# Side-chain replacements in a minibinder against a bacterial DUF3037 protein

The target is a bacterial DUF3037 domain-containing protein, possibly just one domain of it. The site combines helices and loops with a little strand, offering both hydrophobic surface and hydrogen-bonding groups.

Target sequence: MPMPDSADQPRPQSHPYEYALIRVVPRVDREEFVNVGVILLCRTLHFLDLRLRVDEARLLALHPGVDLDQVRAHLALIPQVMAGAGPFAGLDRAERFRWVAAPHSTTVQASPIHSGLCQDPVTALEQIFNKMVG

Starting minibinder, 81 residues: QELSAKTLFLLFVWMLDYFLELLEDGKEIPESDKRILIKLGKAFAKQLPDAKEDVKKLIENAEDYEDLLKAFLEFKEKYFQ

Backbone model:
């Protein structure tokens, strides 16, 4: 049976996205973490963006000896990669996302990659950030 | 737009940690990622002062990520104490 060719014009199209949470792990050996951000990629809309917020009180409560200057320095690397600074200039958005979401055992880590559908990736990023980092 | 030597070193360490995670999981390091490590090394060498010519040459002559790690660790001992 042939499929119909008609288009559904009244609804905005849904776009697949991927995201990872950005985590600070004050003591890597204990594997305890605080979510501090979200990076989201929507390939079909050419979208890659990041939201970060560090709750220093939660980090200090988890580990009083955490080096917040070191945490800030490592987190600052992420926007550099995403912006294509220096050696990353030749990477496309998906490659930059893969780098940020790559597995690490350092103080700054990413969660597993998650997927969803959105109409607007800006809204999806905001909603995930509020829910998971909040 | 140009990254500092300290930022490039932190990126290099961050990338090498990623490589180690792949190897521990029995995975191969993508060739494209190895090429980025080479570019990081060259960008880092460009930021070194002339007094560090021996370290610049080590970075420029590196053929794999292990050579670059050795060069960066030597720089860390001299640069950050």
């Amino acid at each position: 049976m042939p499929m119909p060719d008609s288009a559904d014009q009244p609804r905005p199209q849904s776009h697949p996205y991927e995201y990872a949470l950005i985590r600070v792990v004050p003591r890597v050996d204990r594997e305890e973490f605080v979510n501090v951000g979200v990076i989201l990629l929507c390939r079909t809309l050419h979208f890659l963006d990041l939201r970060l917020r560090v709750d220093e009180a939660r980090l200090l409560a988890l580990h009083p000896g955490v080096d917040l200057d070191q945490v800030r320095a490592h987190l600052a690397l992420i926007p550099q990669v995403m912006a294509g600074a220096g050696p990353f200039a030749g990477l496309d958005r998906a490659e930059r996302f893969r780098w940020v979401a790559a597995p690490h055992s350092t103080t700054v880590q990413a969660s597993p990659i998650h997927s969803g559908l959105c109409q607007d990736p800006v809204t999806a990023l905001e909603q995930i950030f509020n829910k998971m980092v909040g | 737009q140009e990254l500092s030597a300290k930022t490039l070193f932190l990126l290099f360490v961050w990338m090498l940690d990623y490589f180690l995670e792949l190897l521990e999981d029995g995975k191969e390091i993508p060739e494209s990622d190895k090429r980025i490590l080479i570019k990081l090394g060259k960008a880092f060498a460009k930021q070194l002062p002339d007094a560090k010519e021996d370290v610049k040459k080590l970075i420029e002559n590196a053929e794999d990520y292990e050579d670059l790690l050795k060069a960066f660790l030597e720089f860390k001992e001299k640069y950050f104490q």

Every structure and binding effect here is computed, not measured. A script chooses the replacements, and each trial builds on the running best.

Initially, the binder's helix 1 runs from target Leu77, Phe88 and Trp99 to the target's Ala102–Thr106 loop. Its helix 2 covers target Pro87, Phe88 and Leu91.

## The two contacting helices

Trial 1 makes L11Y, D17N, E21S and K39I. Honestly, the mutant looks like a big step backward in predicted binding. No reliable bound arrangement emerges, so the new contacts are unknown. Binder Leu11 starts against target Leu77 and Phe88, where tyrosine may be too bulky, but the replacements at Asp17 and Glu21 also alter hydrogen-bond partners of target Ser105.

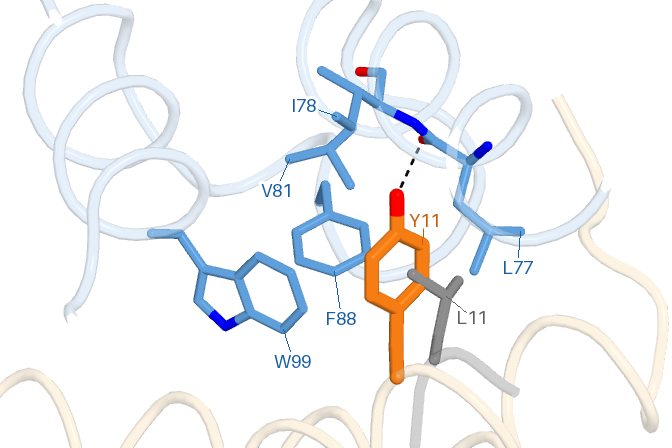
L11Y with the old side chain in gray, the new one in orange, and target residues including Leu77, Phe88 and Trp99 in blue. Only one of the repeated predictions is pictured each time, with dashes for its possible hydrogen bonds; the discussion ignores those that don't recur across predictions.

Trial 2 pairs M15S with K39A, and the predicted effect is stronger binding. Serine only grazes target Trp99, where methionine packed, while alanine keeps lysine's contact with target Pro87. Binder Trp14 trades its backbone hydrogen bond to target His104 for a hydrogen bond to Thr106. Smaller side chains may let the helices settle better, though neither is tested alone. Both carry forward.

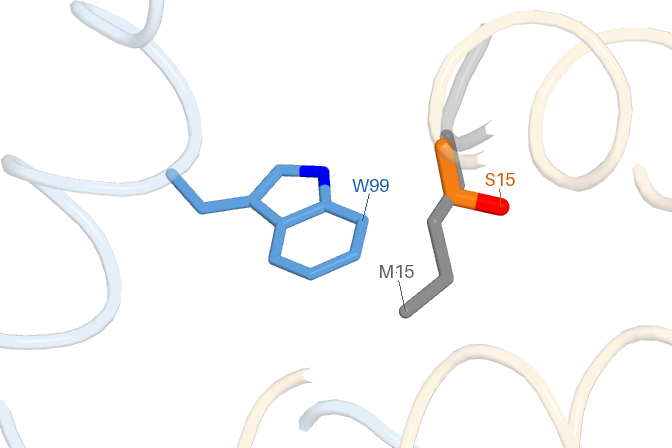
M15S beside target Trp99.

## The N-terminal loop and the target's Pro87–Phe88 patch

Trial 3 evaluates L3S, and this binder is predicted to bind more weakly than the running best. Binder Leu3 rests on target Ala85, whereas serine finds no lasting partner. A small polar group is presumably a poor cover for that nonpolar spot, so leucine stays.

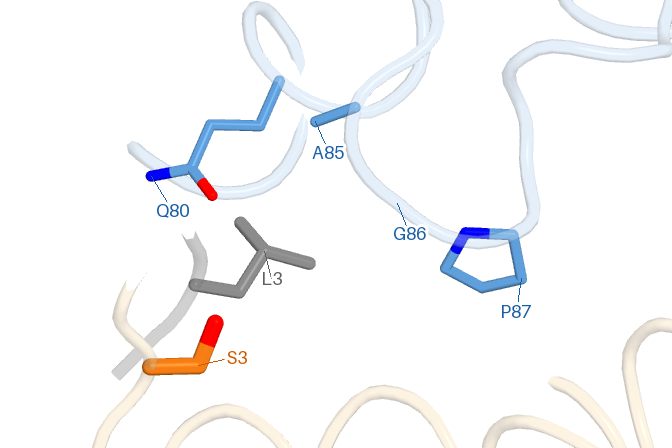
L3S near target Gln80, Ala85, Gly86 and Pro87.

Trial 4 is L40M, with which the modelled binder grips the target worse. Methionine meets target Pro87 and Phe88 just as leucine does, but binder Ile36 loses Pro87, and contacts with the target's His104 loop reshuffle. Branched leucine may simply fit this patch better than a flexible chain does, and it is retained.

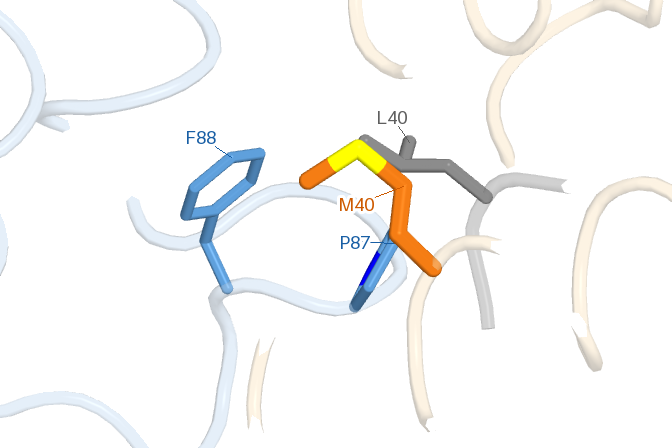
L40M against target Pro87 and Phe88.

Trial 5 brings L10D and I36L. Put simply, the binder is expected to stick less tightly, and both are dropped. Binder Asp10 still lies against target Leu77, putting a charge on a greasy surface, which is plausibly costly. Binder Leu36 keeps target Pro87 and Phe88 but exchanges Leu91 for Trp99, so either replacement could contribute.

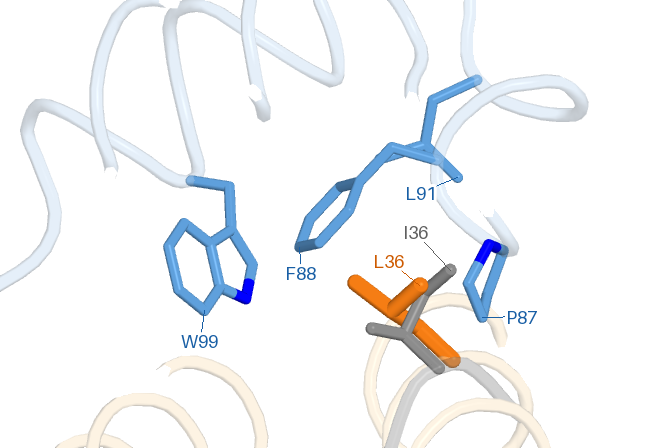
I36L among target Pro87, Phe88, Leu91 and Trp99.

## The target's His104 loop and its surroundings

For trial 6, S15H with D17K, predicted binding moves in neither direction. Binder His15 packs against target Trp99 and hydrogen-bonds to it. Lys17 keeps only target Thr106, giving up aspartate's contact with His104 and its hydrogen bond to the Ser105 backbone. Gains and losses may cancel, and the running best stands.

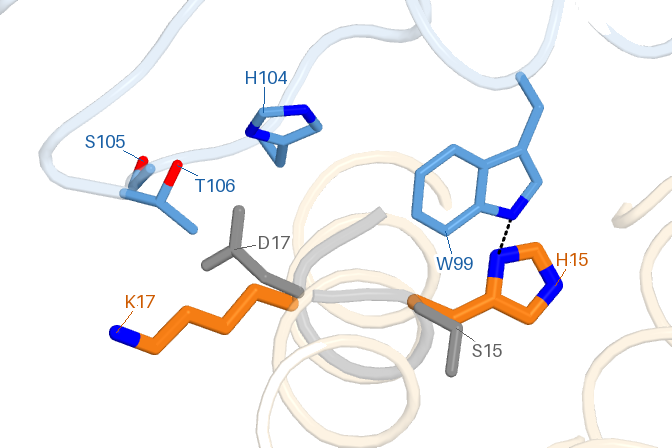
D17K and S15H with target Trp99, His104, Ser105 and Thr106.

Trial 7 combines L3S, L11M, I36A and L40G. The mutant looks like a major setback in the predictions, with no credible docked structure. The original side chains cover target Ala85, Leu77, Pro87, Phe88 and Leu91. Shrinking three of them probably strips away too much hydrophobic surface, and glycine may also loosen helix 2. None is kept.

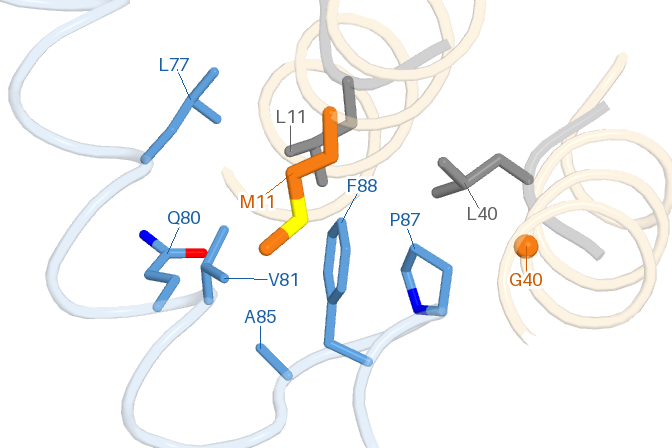
L11M and L40G near target Leu77, Pro87 and Phe88.

Trial 8 is E21H alone, and binding is expected to strengthen. Like glutamate, binder His21 lies against target Pro103 and His104 and hydrogen-bonds to Ser105, but it adds a hydrogen bond to that residue's backbone. A ring able to both donate and accept hydrogen bonds seems well suited to this loop. His21 joins the running best.

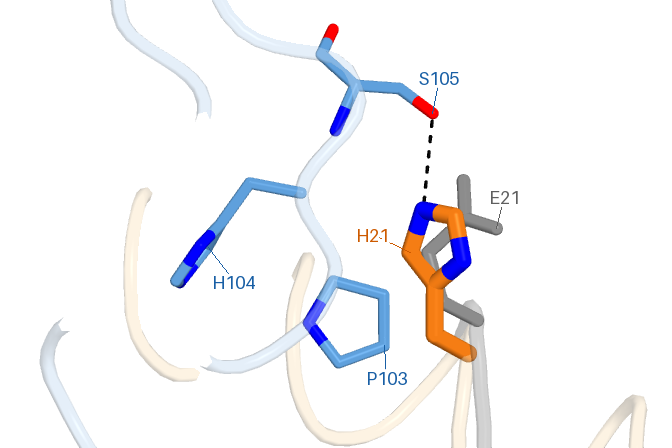
E21H beside target Pro103, His104 and Ser105.

Trial 9 tests L3F, D17H, F19W and L40H, giving a binder predicted to bind far more weakly than the running best. It cannot be placed on the target with confidence. Binder Phe19 has no steady contact to begin with, while the other replacements put rings where smaller groups meet target Ala85, Ser105 and Phe88. Crowding is one possible cause, and all are discarded.

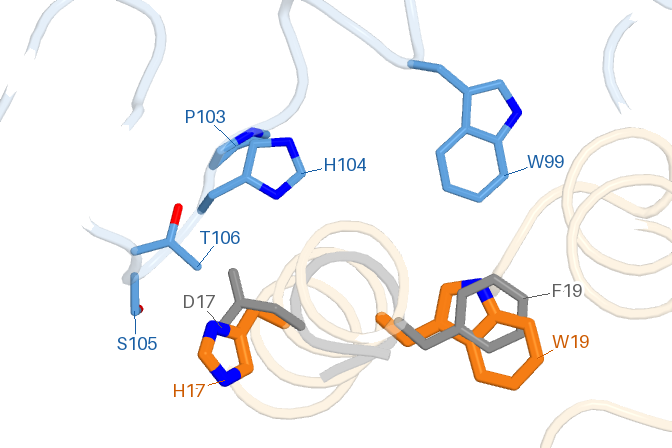
D17H and F19W near target Trp99 and the Pro103–Thr106 stretch.

With D17S and L40F in trial 10, the predicted grip is much worse, and neither is kept. Binder Ser17 preserves the hydrogen bond to the target's Ser105 backbone but lets go of His104 and Thr106. Binder His21 also loses His104 and a hydrogen bond to Ser105. Phe40 still meets target Pro87 and Phe88, although its bulk might shift the binder.

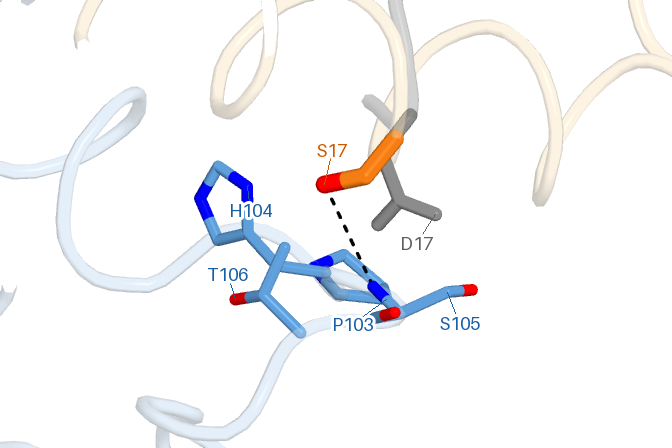
D17S beside target Pro103, His104, Ser105 and Thr106.

## The N-terminus and the face of helix 1

In trial 11, Q1R and L8N make the modelled binder stick far less tightly, so the pair is dropped. Neither original residue has a steady target contact. Arg1 now brushes target Gly86, Asn8 finds no partner, and binder Trp14 stops packing against target Thr106. These small shifts hardly explain the loss, though asparagine's poor helix propensity could matter.

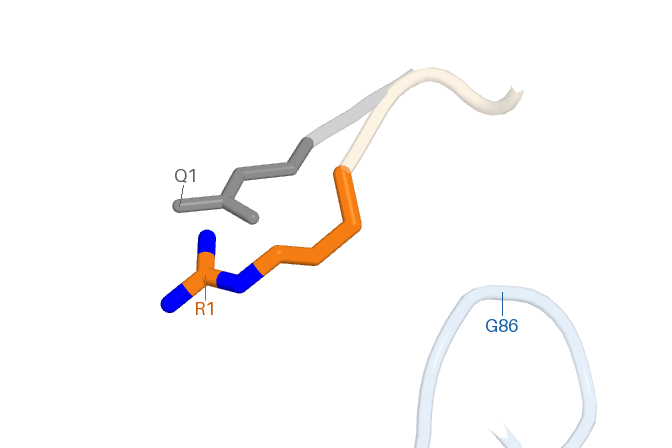
Q1R near target Gly86.

For trial 12, which makes Q1R, D17N, Y18T and A62V, the direction of predicted binding is upward. Binder positions 1 and 62 stay clear of the target, and Asn17 retains only target Thr106. Thr18 gives up tyrosine's hydrogen bond to target Arg98 and its packing on Trp99, merely skimming Ala102, Pro103 and His104. Meanwhile binder Leu11 reaches Trp99.

The contacts do not readily explain the gain, and no single replacement can claim it. All four carry forward, including Q1R and D17N, which earlier appeared in losing combinations.

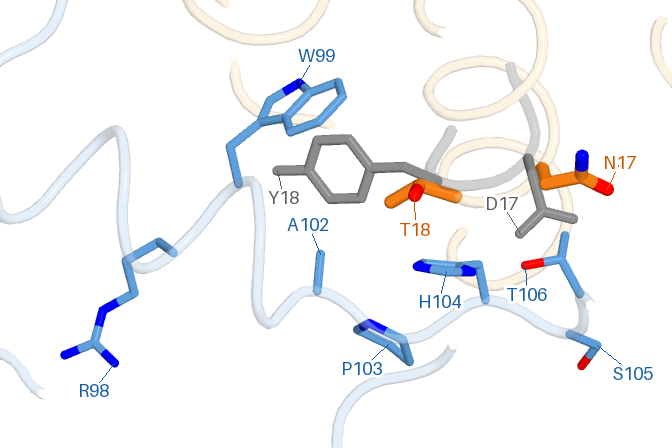
D17N and Y18T with target Arg98, Trp99 and the Ala102–Thr106 loop.

Trial 13 is W14L, and honestly, it looks like a large step backward in computed binding. Binder Trp14 spans target Leu77, Ile78, Trp99 and His104, and hydrogen-bonds to His104. Leucine holds only His104, through packing and a backbone hydrogen bond. The broad indole apparently bridges the hydrophobic surface and the loop in a way leucine cannot, so it stays.

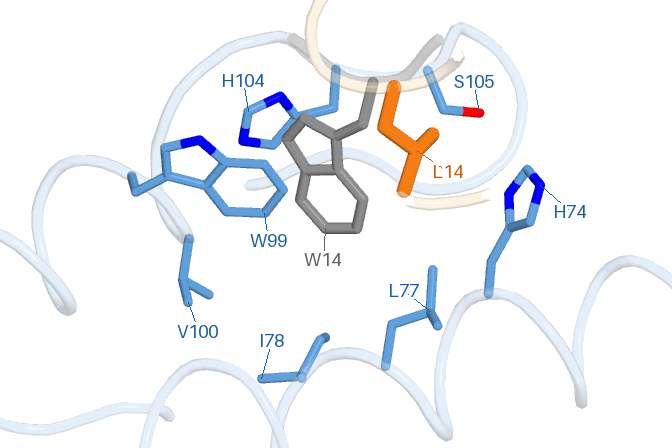
W14L among target His74, Leu77, Ile78, Trp99 and His104.

Trial 14 makes L3I, T7I, N17D and D33Q, and the predicted effect is much weaker binding. Binder Ile3 adds target Gly86 to Ala85, while positions 7 and 33 remain marginal contacts. Asp17 recovers its hydrogen bond to the target's Ser105 backbone, and binder Thr18 and His21 gain hydrogen bonds too. These contacts leave the decline unexplained, a reminder that extra hydrogen bonds guarantee nothing. The set is discarded.

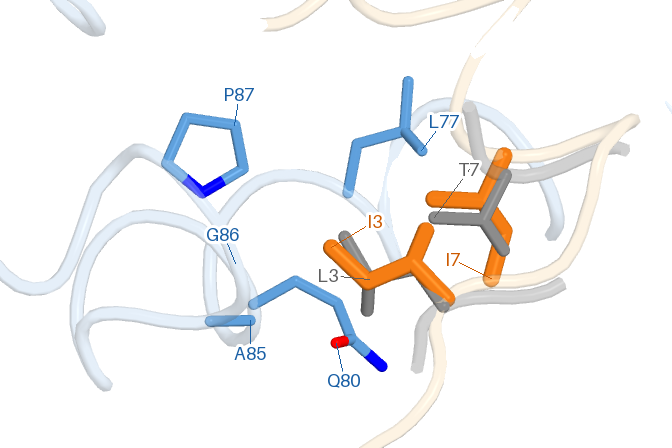
L3I and T7I near target Leu77, Gln80, Ala85 and Gly86.

## The surface around target Phe88 and Trp99

Trial 15 evaluates K6F, H21Q, I36Y and A39I. Predicted binding falls far below the running best, and no dependable complex emerges. Binder Ile36 and Ala39 both sit against target Pro87, so enlarging them together may overfill that space. The loss of the His21 ring beside target Pro103 and His104 could also contribute. Nothing carries forward.

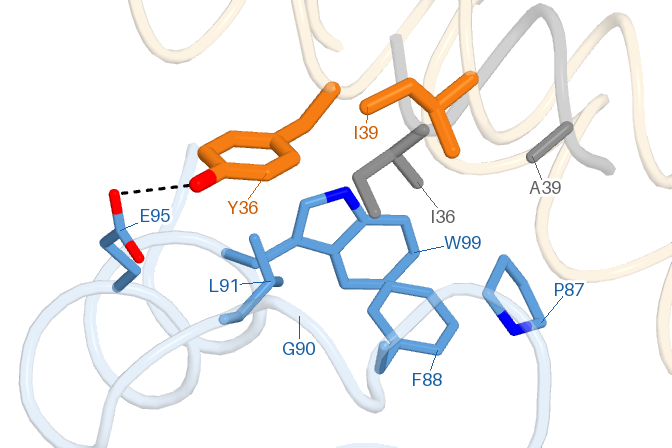
I36Y and A39I near target Pro87, Phe88, Leu91 and Trp99.

With L11A and D33N in trial 16, the binder is predicted to grip better. Alanine keeps leucine's contacts with target Leu77, Phe88 and Trp99, while Asn33, like aspartate, only skirts Trp99. Binder Arg1 gains a backbone-to-backbone hydrogen bond with target Gly86, and Leu3 adds Gln80 and Gly86. The smaller residue may let helix 1 sit closer, although removing the charge at position 33 could matter too. Both are adopted.

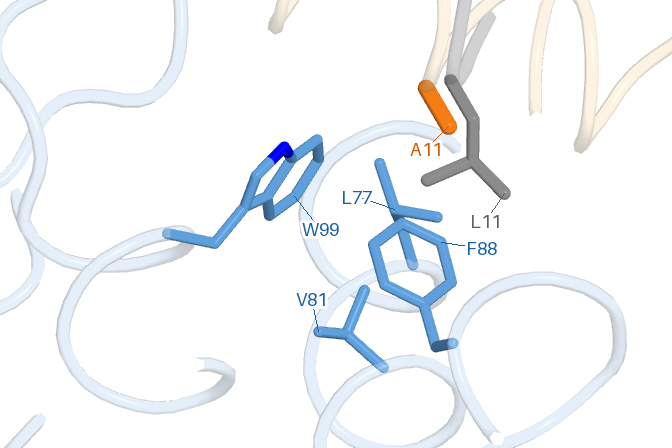
L11A facing target Leu77, Val81, Phe88 and Trp99.

Trial 17 combines W14L and I36L. Put simply, the binder should stick less tightly according to the prediction, and both are dropped. Binder Leu14 keeps target His74, Trp99 and His104 and adds Thr106, but loses Leu77, Ile78 and Val108. Leu36 again swaps target Leu91 for Trp99, and binder Arg35 loses its salt bridge to target Glu95. The result fits the earlier cost of removing tryptophan.

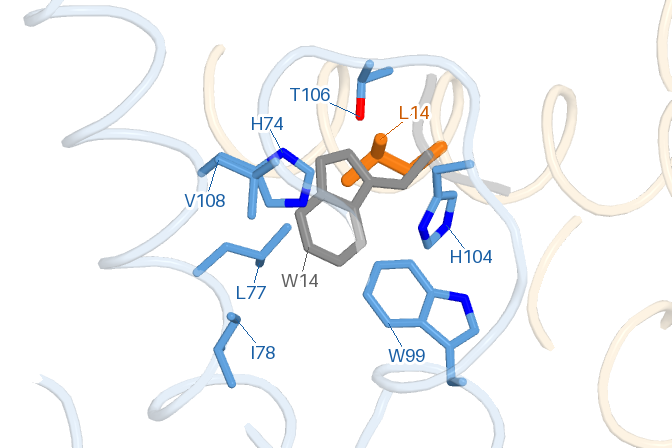
W14L with target His74, Leu77, Ile78, Trp99, His104, Thr106 and Val108.

For trial 18, L8N with I36L, predicted binding heads sharply downward, and neither is kept. Binder Leu8 now packs against target Pro87, which asparagine hardly reaches. Leu36 keeps isoleucine's partners and adds target Trp99, but the Arg35 salt bridge to target Glu95 disappears again. Both trials containing L8N fare very poorly, which casts suspicion on it without isolating it.

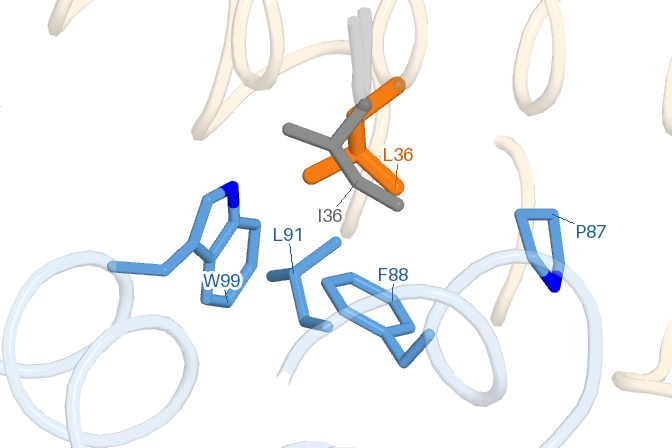
I36L against target Pro87, Phe88, Leu91 and Trp99.

## The whole interface

The overall best comes from trial 16 and carries Q1R, L11A, M15S, D17N, Y18T, E21H, D33N, K39A and A62V. It is predicted to bind far better than the starting design, with a confidently modelled interface.

Final sequence: RELSAKTLFLAFVWSLNTFLHLLEDGKEIPESNKRILIALGKAFAKQLPDAKEDVKKLIENVEDYEDLLKAFLEFKEKYFQ

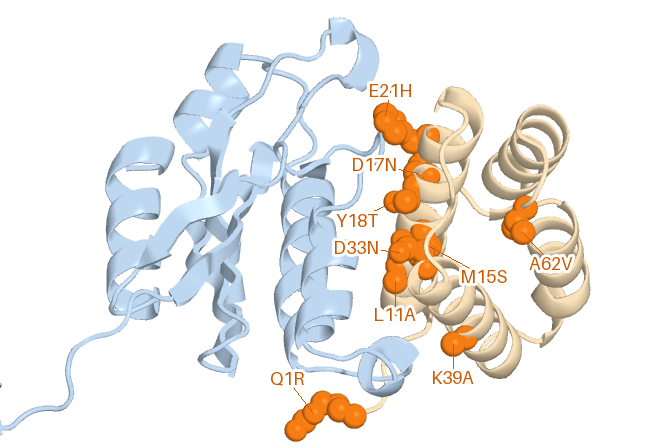
The final complex, with the target pale blue, the binder pale orange, and side chains that differ from the start as orange spheres.

The predictions favor a large aromatic side chain at binder position 14, where tryptophan covers target His74, Leu77, Ile78, Trp99, His104 and Val108. They also favor leucine at position 3, beside target Ala85, and at 40, against Pro87 and Phe88. Histidine beats glutamate at 21, next to target Pro103, although its hydrogen bonds to Ser105 do not persist in the final model. These preferences all rest on single replacements.

Combined replacements give softer guidance. They favor small residues at binder positions 11, 15, 18 and 39, and allow neutral asparagine at 17 and 33. They also support keeping Leu8, Leu10 and Ile36 against the target's nonpolar surface, with binder Arg35 pairing with target Glu95.

The predictions argue against shrinking Trp14, putting polar or charged groups at 3, 8 or 10, and crowding target Pro87 and Phe88 with larger side chains.